# Designing a nanobody against a Polyporales extracellular lipase

Target, an extracellular lipase from Polyporales: MVQDGQISFYTNAFSPHCHRVHIALEETMADYTLVTIDLLKKPEWYSLKVNPAGKIPAITYGGPKHPPNEPSPDATVLVESMVIVEFLAELFPSSRLLPRDPIHRARARILVSVADSKVVDGFRGFFFAGAPADALFALFEAVQALLPPAGFAVGDGWSIADIAAAPFLVRALMLLEHEIGTYPVGEGRKALEALRGSCSMWRT

Starting nanobody, numbered sequentially along its chain: QLQLVESGGGLVQAGGSMRLSCAASGTISGFIVGWHRQAPGKQRELVAKISDDRTSYDDSVKGRFTISRDNTKNTVYLQMNSLKVEDTAVYYCAALFDEDELGFYWGQGTQVTVSS

Computed backbone of the complex, before any changes:
Amino acid sequence: MVQDGQISFYTNAFSPHCHRVHIALEETMADYTLVTIDLLKKPEWYSLKVNPAGKIPAITYGGPKHPPNEPSPDATVLVESMVIVEFLAELFPSSRLLPRDPIHRARARILVSVADSKVVDGFRGFFFAGAPADALFALFEAVQALLPPAGFAVGDGWSIADIAAAPFLVRALMLLEHEIGTYPVGEGRKALEALRGSCSMWRT
Amino acid sequence: QLQLVESGGGLVQAGGSMRLSCAASGTISGFIVGWHRQAPGKQRELVAKISDDRTSYDDSVKGRFTISRDNTKNTVYLQMNSLKVEDTAVYYCAALFDEDELGFYWGQGTQVTVSS
Repeated sequence: MVQDGQISFYTNAFSPHCHRVHIALEETMADYTLVTIDLLKKPEWYSLKVNPAGKIPAITYGGPKHPPNEPSPDATVLVESMVIVEFLAELFPSSRLLPRDPIHRARARILVSVADSKVVDGFRGFFFAGAPADALFALFEAVQALLPPAGFAVGDGWSIADIAAAPFLVRALMLLEHEIGTYPVGEGRKALEALRGSCSMWRT
Repeated sequence: QLQLVESGGGLVQAGGSMRLSCAASGTISGFIVGWHRQAPGKQRELVAKISDDRTSYDDSVKGRFTISRDNTKNTVYLQMNSLKVEDTAVYYCAALFDEDELGFYWGQGTQVTVSS
């Protein structure tokens, strides 16, 4: 069974967490309704009817078709970006976002765990909270240590591992290029040059 | 959606002063806000940035430009003094916000032209 439930995707294009889910929806070729949520002025119905935490991303799955601002009480609400990504990977096994080989699958989940615990927190620490550049380099090194020299994180195609890390790493490089974050002016471009000189993966 | 609207641009003579405003459609408390500029044929570059507790400036504008914030008006300002012809550019406001959703937004830009 390919897809037997309706999907509504509550998102904002500028969120790396939402970007993870968006990649998974596109890679699985899921049929979904995209619902944009304003991050600064979230509609009251969102926390009342969809996600009491008020966070994005979220999806609703199944139930009779309802307007996105009034999801069916029979629909399942799923939250947390990597929970949603793994759900989509299981719903669409032909996408192979979950590797079939048990060792490859375990390695993919290790990288997901590192991305959620270190990449996300290191991203916040450096760009928002003034953590030193050493923390940023340690973050990229931790991800690099789990990756092969070339190609995808695990196997020969996209997987949950690539989806977990890529949106944050790409945005980190973009923010450094534009000197955005709490760090002093000039430190972003220095860090970017160091990263690009050490690994072609960070050249985006 | 977040809206950042720049205003205050225009024509000014070298040595003059100008103040740009970046008005946000919602609260900017806790945001990192920056002013960037892009001269014709050049890449966009950061000019100044402000977080809740500090400012930082590109060396080319230190001592001449001052970034400030009024959280009650959800507005960030760029005071530009001692303007030079090389300051001519489109000036863009950008905001990085919301440690949970990690949003980043650009404004539409305002033109500043410094004539000799």

All structures and binding effects described here are predicted by computation, not measured in a laboratory.

## CDR2 and CDR3

What happens when CDR2 takes the mutations K49I, S51H and R54I?

The candidate ranks lower than the start and has no reliable pose. The binder's Lys49 normally hydrogen-bonds to the target backbone at Glu179, Gly181 and Tyr183, and its Arg54 does so at Thr182. Isoleucine side chains cannot donate such bonds, a likely cost, although S51H may also contribute.

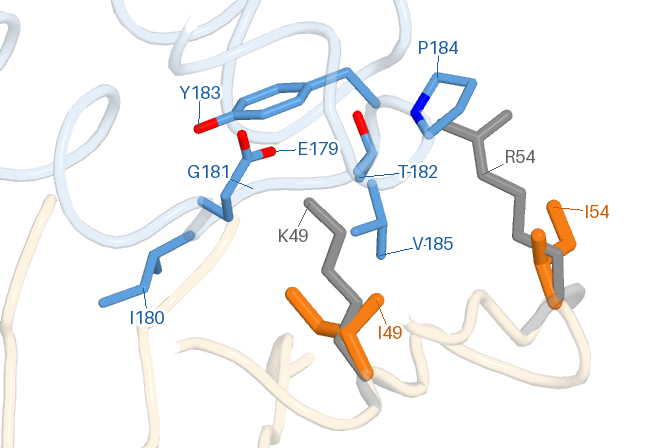
K49I and R54I overlaid on the earlier pose beside target Glu179 to Val185, with old side chains gray, new ones orange and target residues blue. Dashes in these pictures mark polar contacts in a single prediction; the description keeps to bonds found in a majority of the models.

How does R54K fare together with L96R in CDR3?

It ranks far lower, with no dependable placement. The binder's Leu96 lies against target Phe128 and Ile180, a hydrophobic patch that probably resists a charge. R54K changes a hydrogen-bond donor too, so the blame cannot be divided.

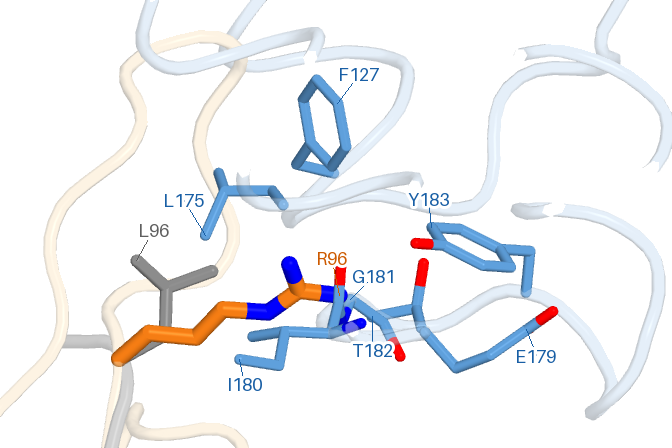
L96R overlaid on the earlier pose near target Phe127, Leu175 and Ile180.

What does E101M do alone in CDR3?

The ranking is essentially unchanged, so the start remains the working design. Glutamate forms a salt bridge with target Lys42 and a hydrogen bond to the Ile56 backbone, whereas methionine simply rests against target Ser15 and Leu39. Nonpolar packing may roughly repay the lost polar bonds.

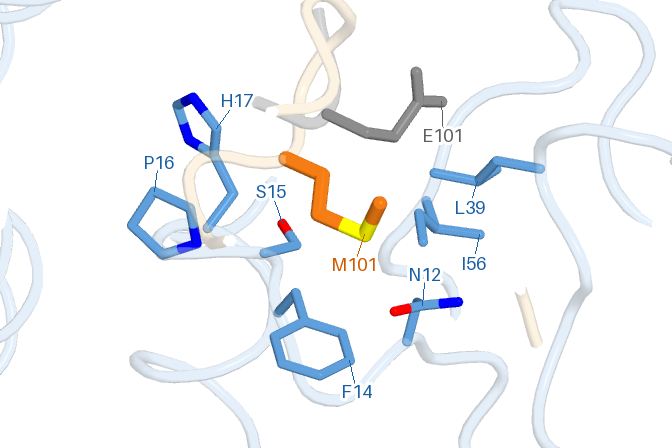
E101M near target Ser15, Leu39 and Ile56.

And S56Y in CDR2?

It is predicted to stabilize the complex and joins the working design. Serine's hydrogen bond to the target's Val185 backbone gives way to a ring lying along Thr182, Tyr183 and Pro184. Covering this target loop appears to be worth more than the bond.

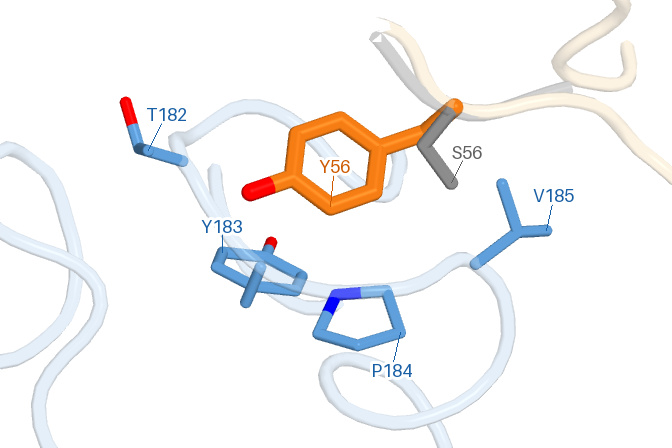
S56Y beside target Thr182 to Val185.

What follows from E99P and F104L in CDR3?

The modelled interaction gets stronger, and both are kept. Proline touches target Arg124 and Phe128 just as glutamate does, while leucine retains phenylalanine's contacts with target Met174 and Ile180 but not Leu175. Elsewhere, binder His36 and Asp58 reach target His178 and Val185, respectively. Proline may stiffen the loop usefully, but neither mutation is tested alone.

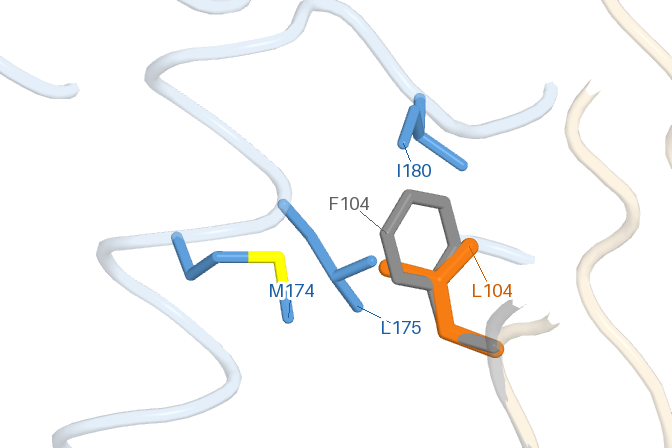
F104L with target Met174, Leu175 and Ile180.

## The target's loops and neighboring helices

How do K49Y and Y56F in CDR2 combine with F97Y in CDR3?

The candidate greatly underperforms in silico and cannot be placed with confidence. It removes the lysine amine that bonds to the target backbone, plausibly the main loss. The other mutations remove a hydroxyl near target Thr182 and add one near target Leu39 and Leu40, and either could matter.

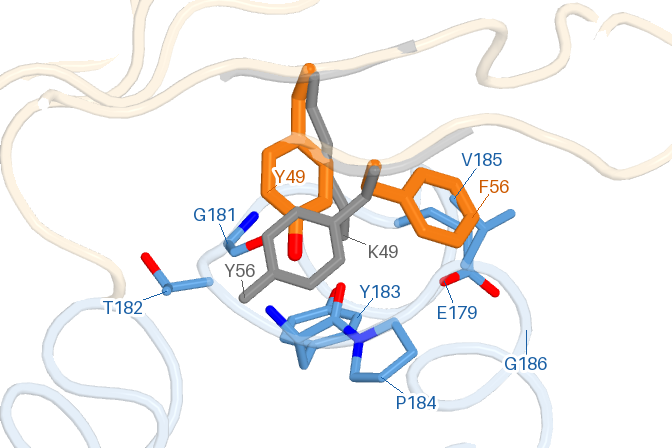
K49Y and Y56F overlaid on the earlier pose near target Glu179, Gly181 and Tyr183.

What about Y56V alone?

The modelled interaction gets much weaker. Valine reaches only target Pro184, leaving Thr182 and Tyr183, and the binder's framework His36 loses target His178 and Ile180. Hydrophobicity alone seems insufficient here without the ring's reach.

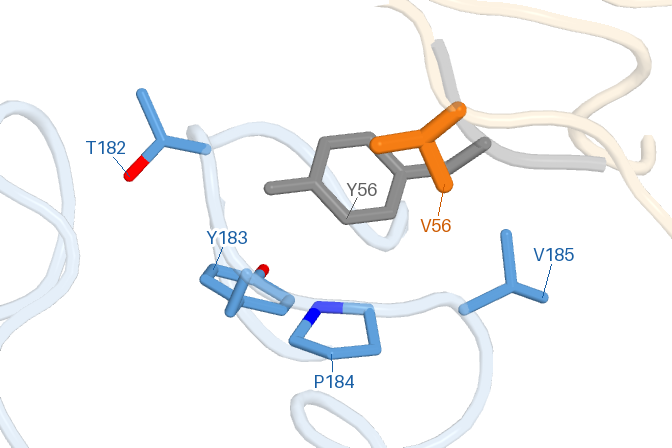
Y56V beside target Thr182, Tyr183 and Pro184.

Suppose CDR1 takes I32V while CDR3 takes L96E and D100E. What results?

The candidate ranks far lower, and its pose is uncertain. L96E puts a charge where leucine meets target Phe128, Leu175 and Ile180, probably a costly burial. However, I32V also trims a side chain touching target Phe128, and D100E lengthens the salt-bridge partner of target Arg124.

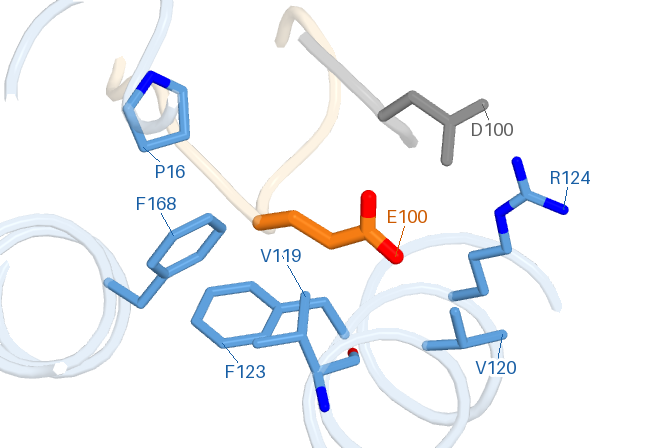
D100E overlaid on the earlier pose near target Phe123 and Arg124.

Where do Y57R in CDR2 and L104G and Y105D in CDR3 lead?

They are predicted to destabilize the complex greatly, and no trustworthy pose emerges. Binder Tyr57 only grazes the target, but Leu104 covers target Met174 and Ile180, and binder Tyr105 meets target Phe14. Glycine and aspartate presumably cannot replace that nonpolar surface.

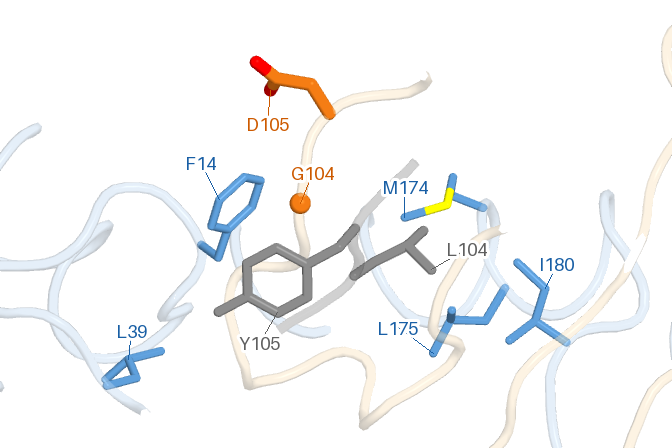
L104G and Y105D overlaid on the earlier pose near target Phe14, Met174 and Ile180.

## Around target Leu40 and Phe128

What happens with R54I in CDR2 plus F97P and E101M in CDR3?

The candidate outperforms the working design in silico and replaces it. Binder Glu101, by now without its salt bridge, bonds to target Ser15 and touches Leu39; methionine instead spreads over target Phe14, Leu39 and Leu40, a good nonpolar match. Binder Leu102 also gains a backbone-to-backbone hydrogen bond with target Phe14.

Neither the new isoleucine nor the proline makes steady contact, so phenylalanine's packing against target Leu39 and Leu40 disappears. Since E101M alone is neutral in the starting design, methionine may benefit from the vacated room or a reshaped loop.

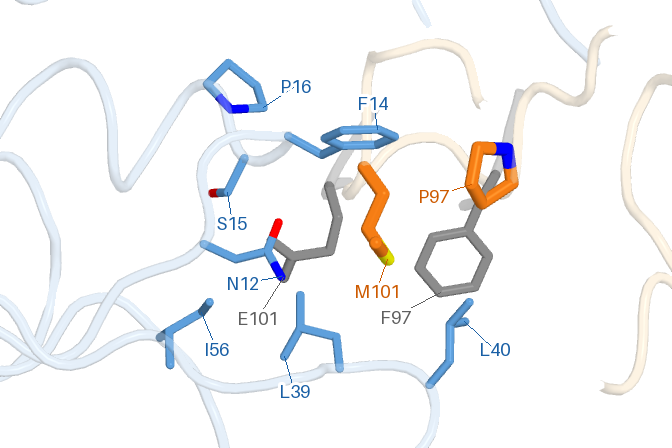
E101M and F97P near target Phe14, Leu39 and Leu40.

How does L96D fare by itself?

It ranks far lower, without a credible pose. This isolates the binder position facing target Phe128, Leu175 and Ile180. Aspartate would have to shed water there without gaining a charged partner, which probably compounds the loss of leucine's packing.

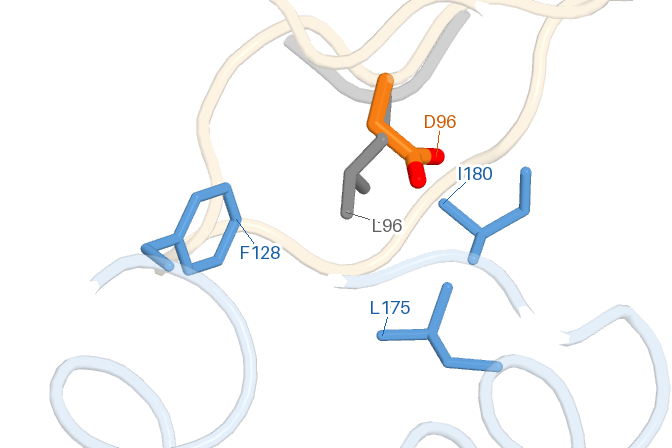
L96D overlaid on the earlier pose among target Phe128, Leu175 and Ile180.

What do I28V and G30P do in CDR1?

They are predicted to stabilize the complex, and both carry forward. Valine meets target Leu40, which isoleucine does not steadily reach. Binder Phe31 switches from target Leu40 to Phe128, while binder Ile32 and Pro97 gain target Ile180 and Phe14, respectively. The new proline has no lasting contact, so any contribution probably comes through loop shape.

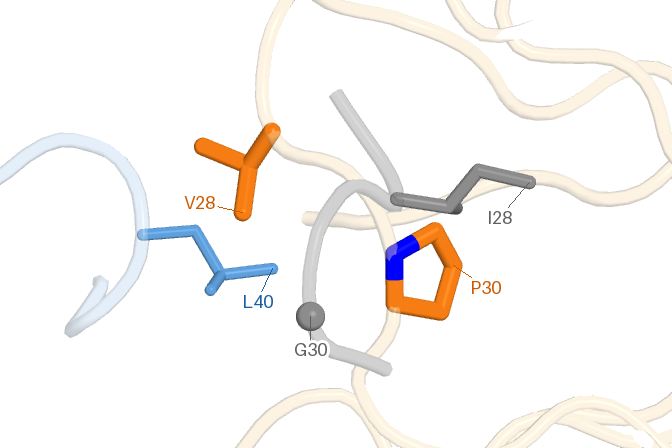
I28V and G30P near target Leu40, with the old binder overlaid on the new pose.

And D58Y in CDR2 paired with L96E?

The pair underperforms severely in silico, leaving the placement unresolved. D58Y alters a contact with target Val185 to unknown effect. Given the L96D result, another carboxylate in the hydrophobic patch is the likelier cause.

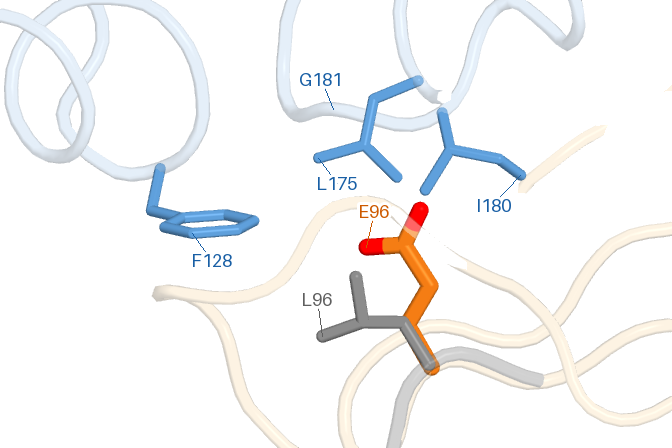
L96E overlaid on the earlier pose among target Phe128, Leu175 and Ile180.

What if the mutation is L96V?

The modelled interaction gets much weaker. Valine loses target Phe128 and Leu175 and only brushes Ile180. Avoiding charge is apparently not enough: this position also seems to need leucine's length to span the patch.

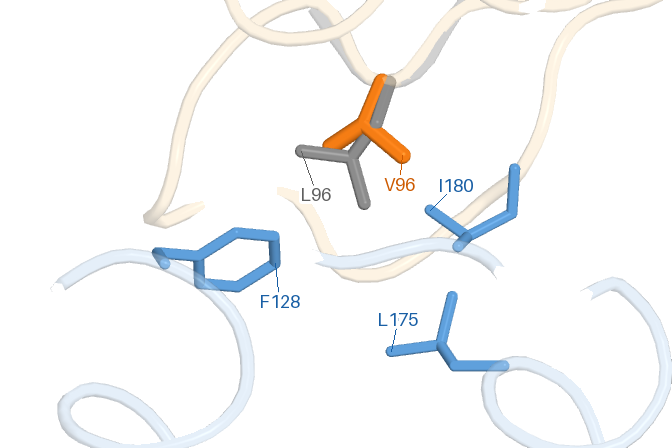
L96V with target Phe128, Leu175 and Ile180.

## Around target Phe14 and Thr182

How does a candidate with S51K and Y57F in CDR2 and Y105R in CDR3 compare?

It ranks lower. Lysine makes fuller contact with target Thr182 than serine does, phenylalanine still skims target Val185, and arginine keeps tyrosine's contact with target Phe14. These local contacts do not explain the drop, although binder Ile32 and Pro97 lose target Gly181 and Phe14, respectively.

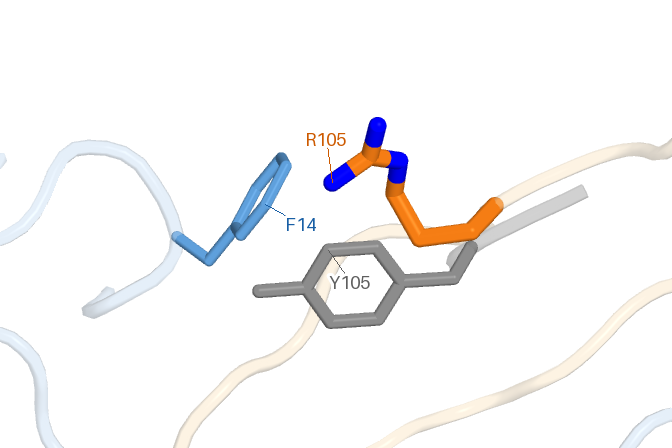
Y105R beside target Phe14.

What comes of restoring two starting residues with Y56S and M101E?

They are predicted to destabilize the complex greatly. Serine regains its bond to the target's Val185 backbone but gives up tyrosine's packing and the hydrogen bond it now makes to the Thr182 backbone. Glutamate keeps target Phe14 and Leu39 but loses Leu40. Reduced coverage at either site could be responsible.

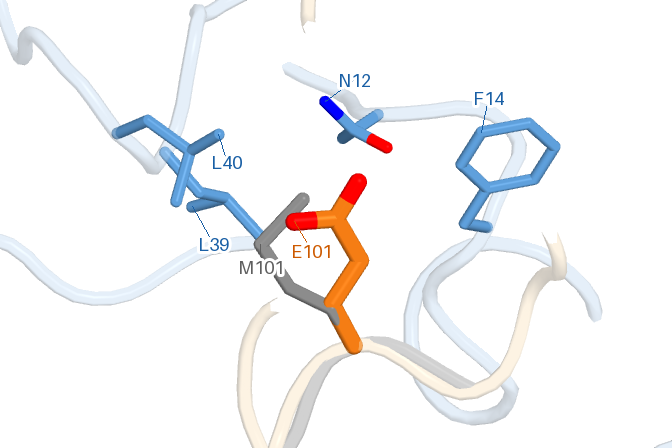
M101E near target Phe14, Leu39 and Leu40.

What is the effect of I32L in CDR1 with M101F and L104Y in CDR3?

The modelled interaction gets weaker. Leucine loses target Phe128, phenylalanine retains only target Leu39, and tyrosine only target Ile180. Binder Leu96 also parts from target Leu175 and Ile180. The rigid rings may fit less well than the aliphatic chains, though their effects cannot be separated from I32L.

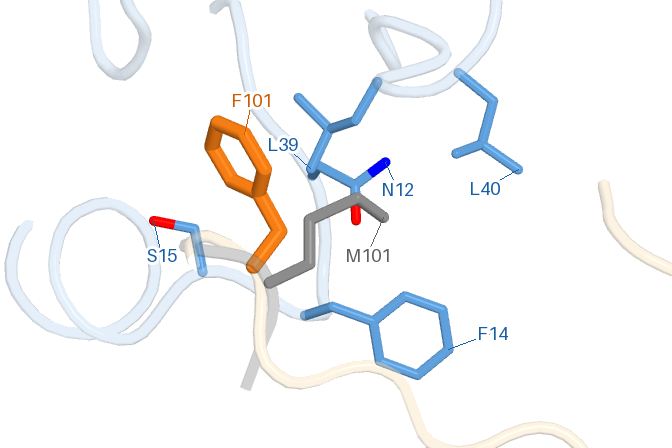
M101F near target Phe14, Leu39 and Leu40.

How do F31E, Y56L and Y105L, one in each CDR, perform?

The candidate ranks far lower and has no convincing pose. Each mutation removes an aromatic ring, respectively from target Phe128, from Thr182 and Tyr183, and from Phe14. Lost ring packing and a new charge near target Phe128 are both plausible causes.

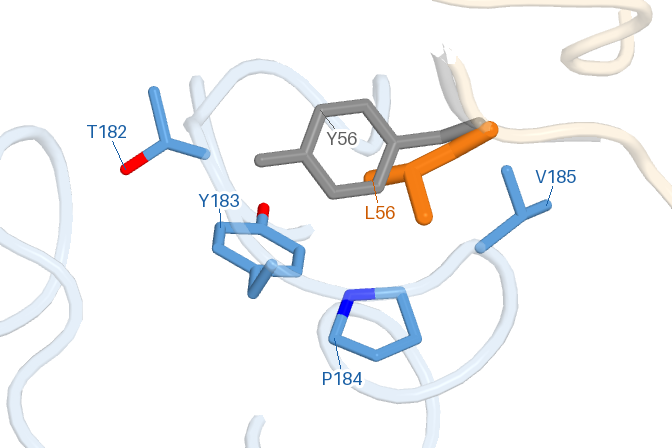
Y56L overlaid on the earlier pose beside target Thr182 to Val185.

## The whole interface

The best design is the one reached with I28V and G30P, which also carries R54I, S56Y, F97P, E99P, E101M and F104L. It ranks far higher than the start, and its interface is predicted with confidence.

Final nanobody: QLQLVESGGGLVQAGGSMRLSCAASGTVSPFIVGWHRQAPGKQRELVAKISDDITYYDDSVKGRFTISRDNTKNTVYLQMNSLKVEDTAVYYCAALPDPDMLGLYWGQGTQVTVSS

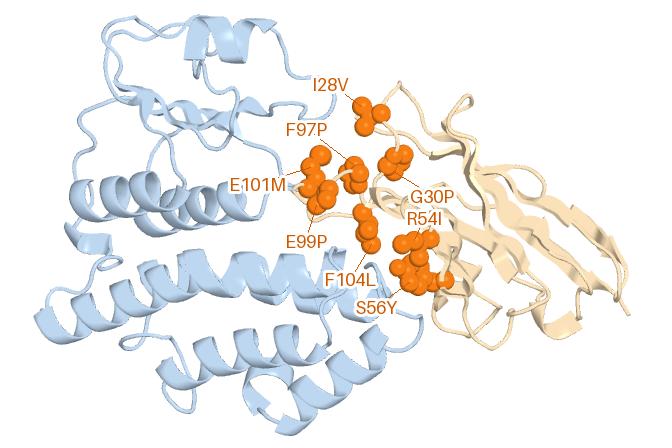
The final complex, with the target pale blue, the binder pale orange and side chains that differ from the start as orange spheres.

The predictions favor a binder with well-fitted nonpolar side chains and a few polar anchors. Single mutations give the clearest evidence: binder position 96 wants leucine against target Phe128, Leu175 and Ile180, and position 56 wants tyrosine along target Thr182 and Tyr183.

Contacts and grouped mutations suggest the rest. The binder's Lys49 supplies an amine to the target backbone, and its Asp100 pairs with target Arg124. Its Phe31, Ile32, Leu102 and Leu104 extend the hydrophobic core, while its flexible Met101 and aromatic Tyr105 cover target Phe14. Prolines at binder positions 30, 97 and 99 accompany gains, though none is tested alone.

The predictions argue against charge at binder position 96 and small side chains at 56 or 96. Less firmly, they discourage replacing the binder's Lys49, removing its rings at 31 and 105, or adding rings at 101 and 104.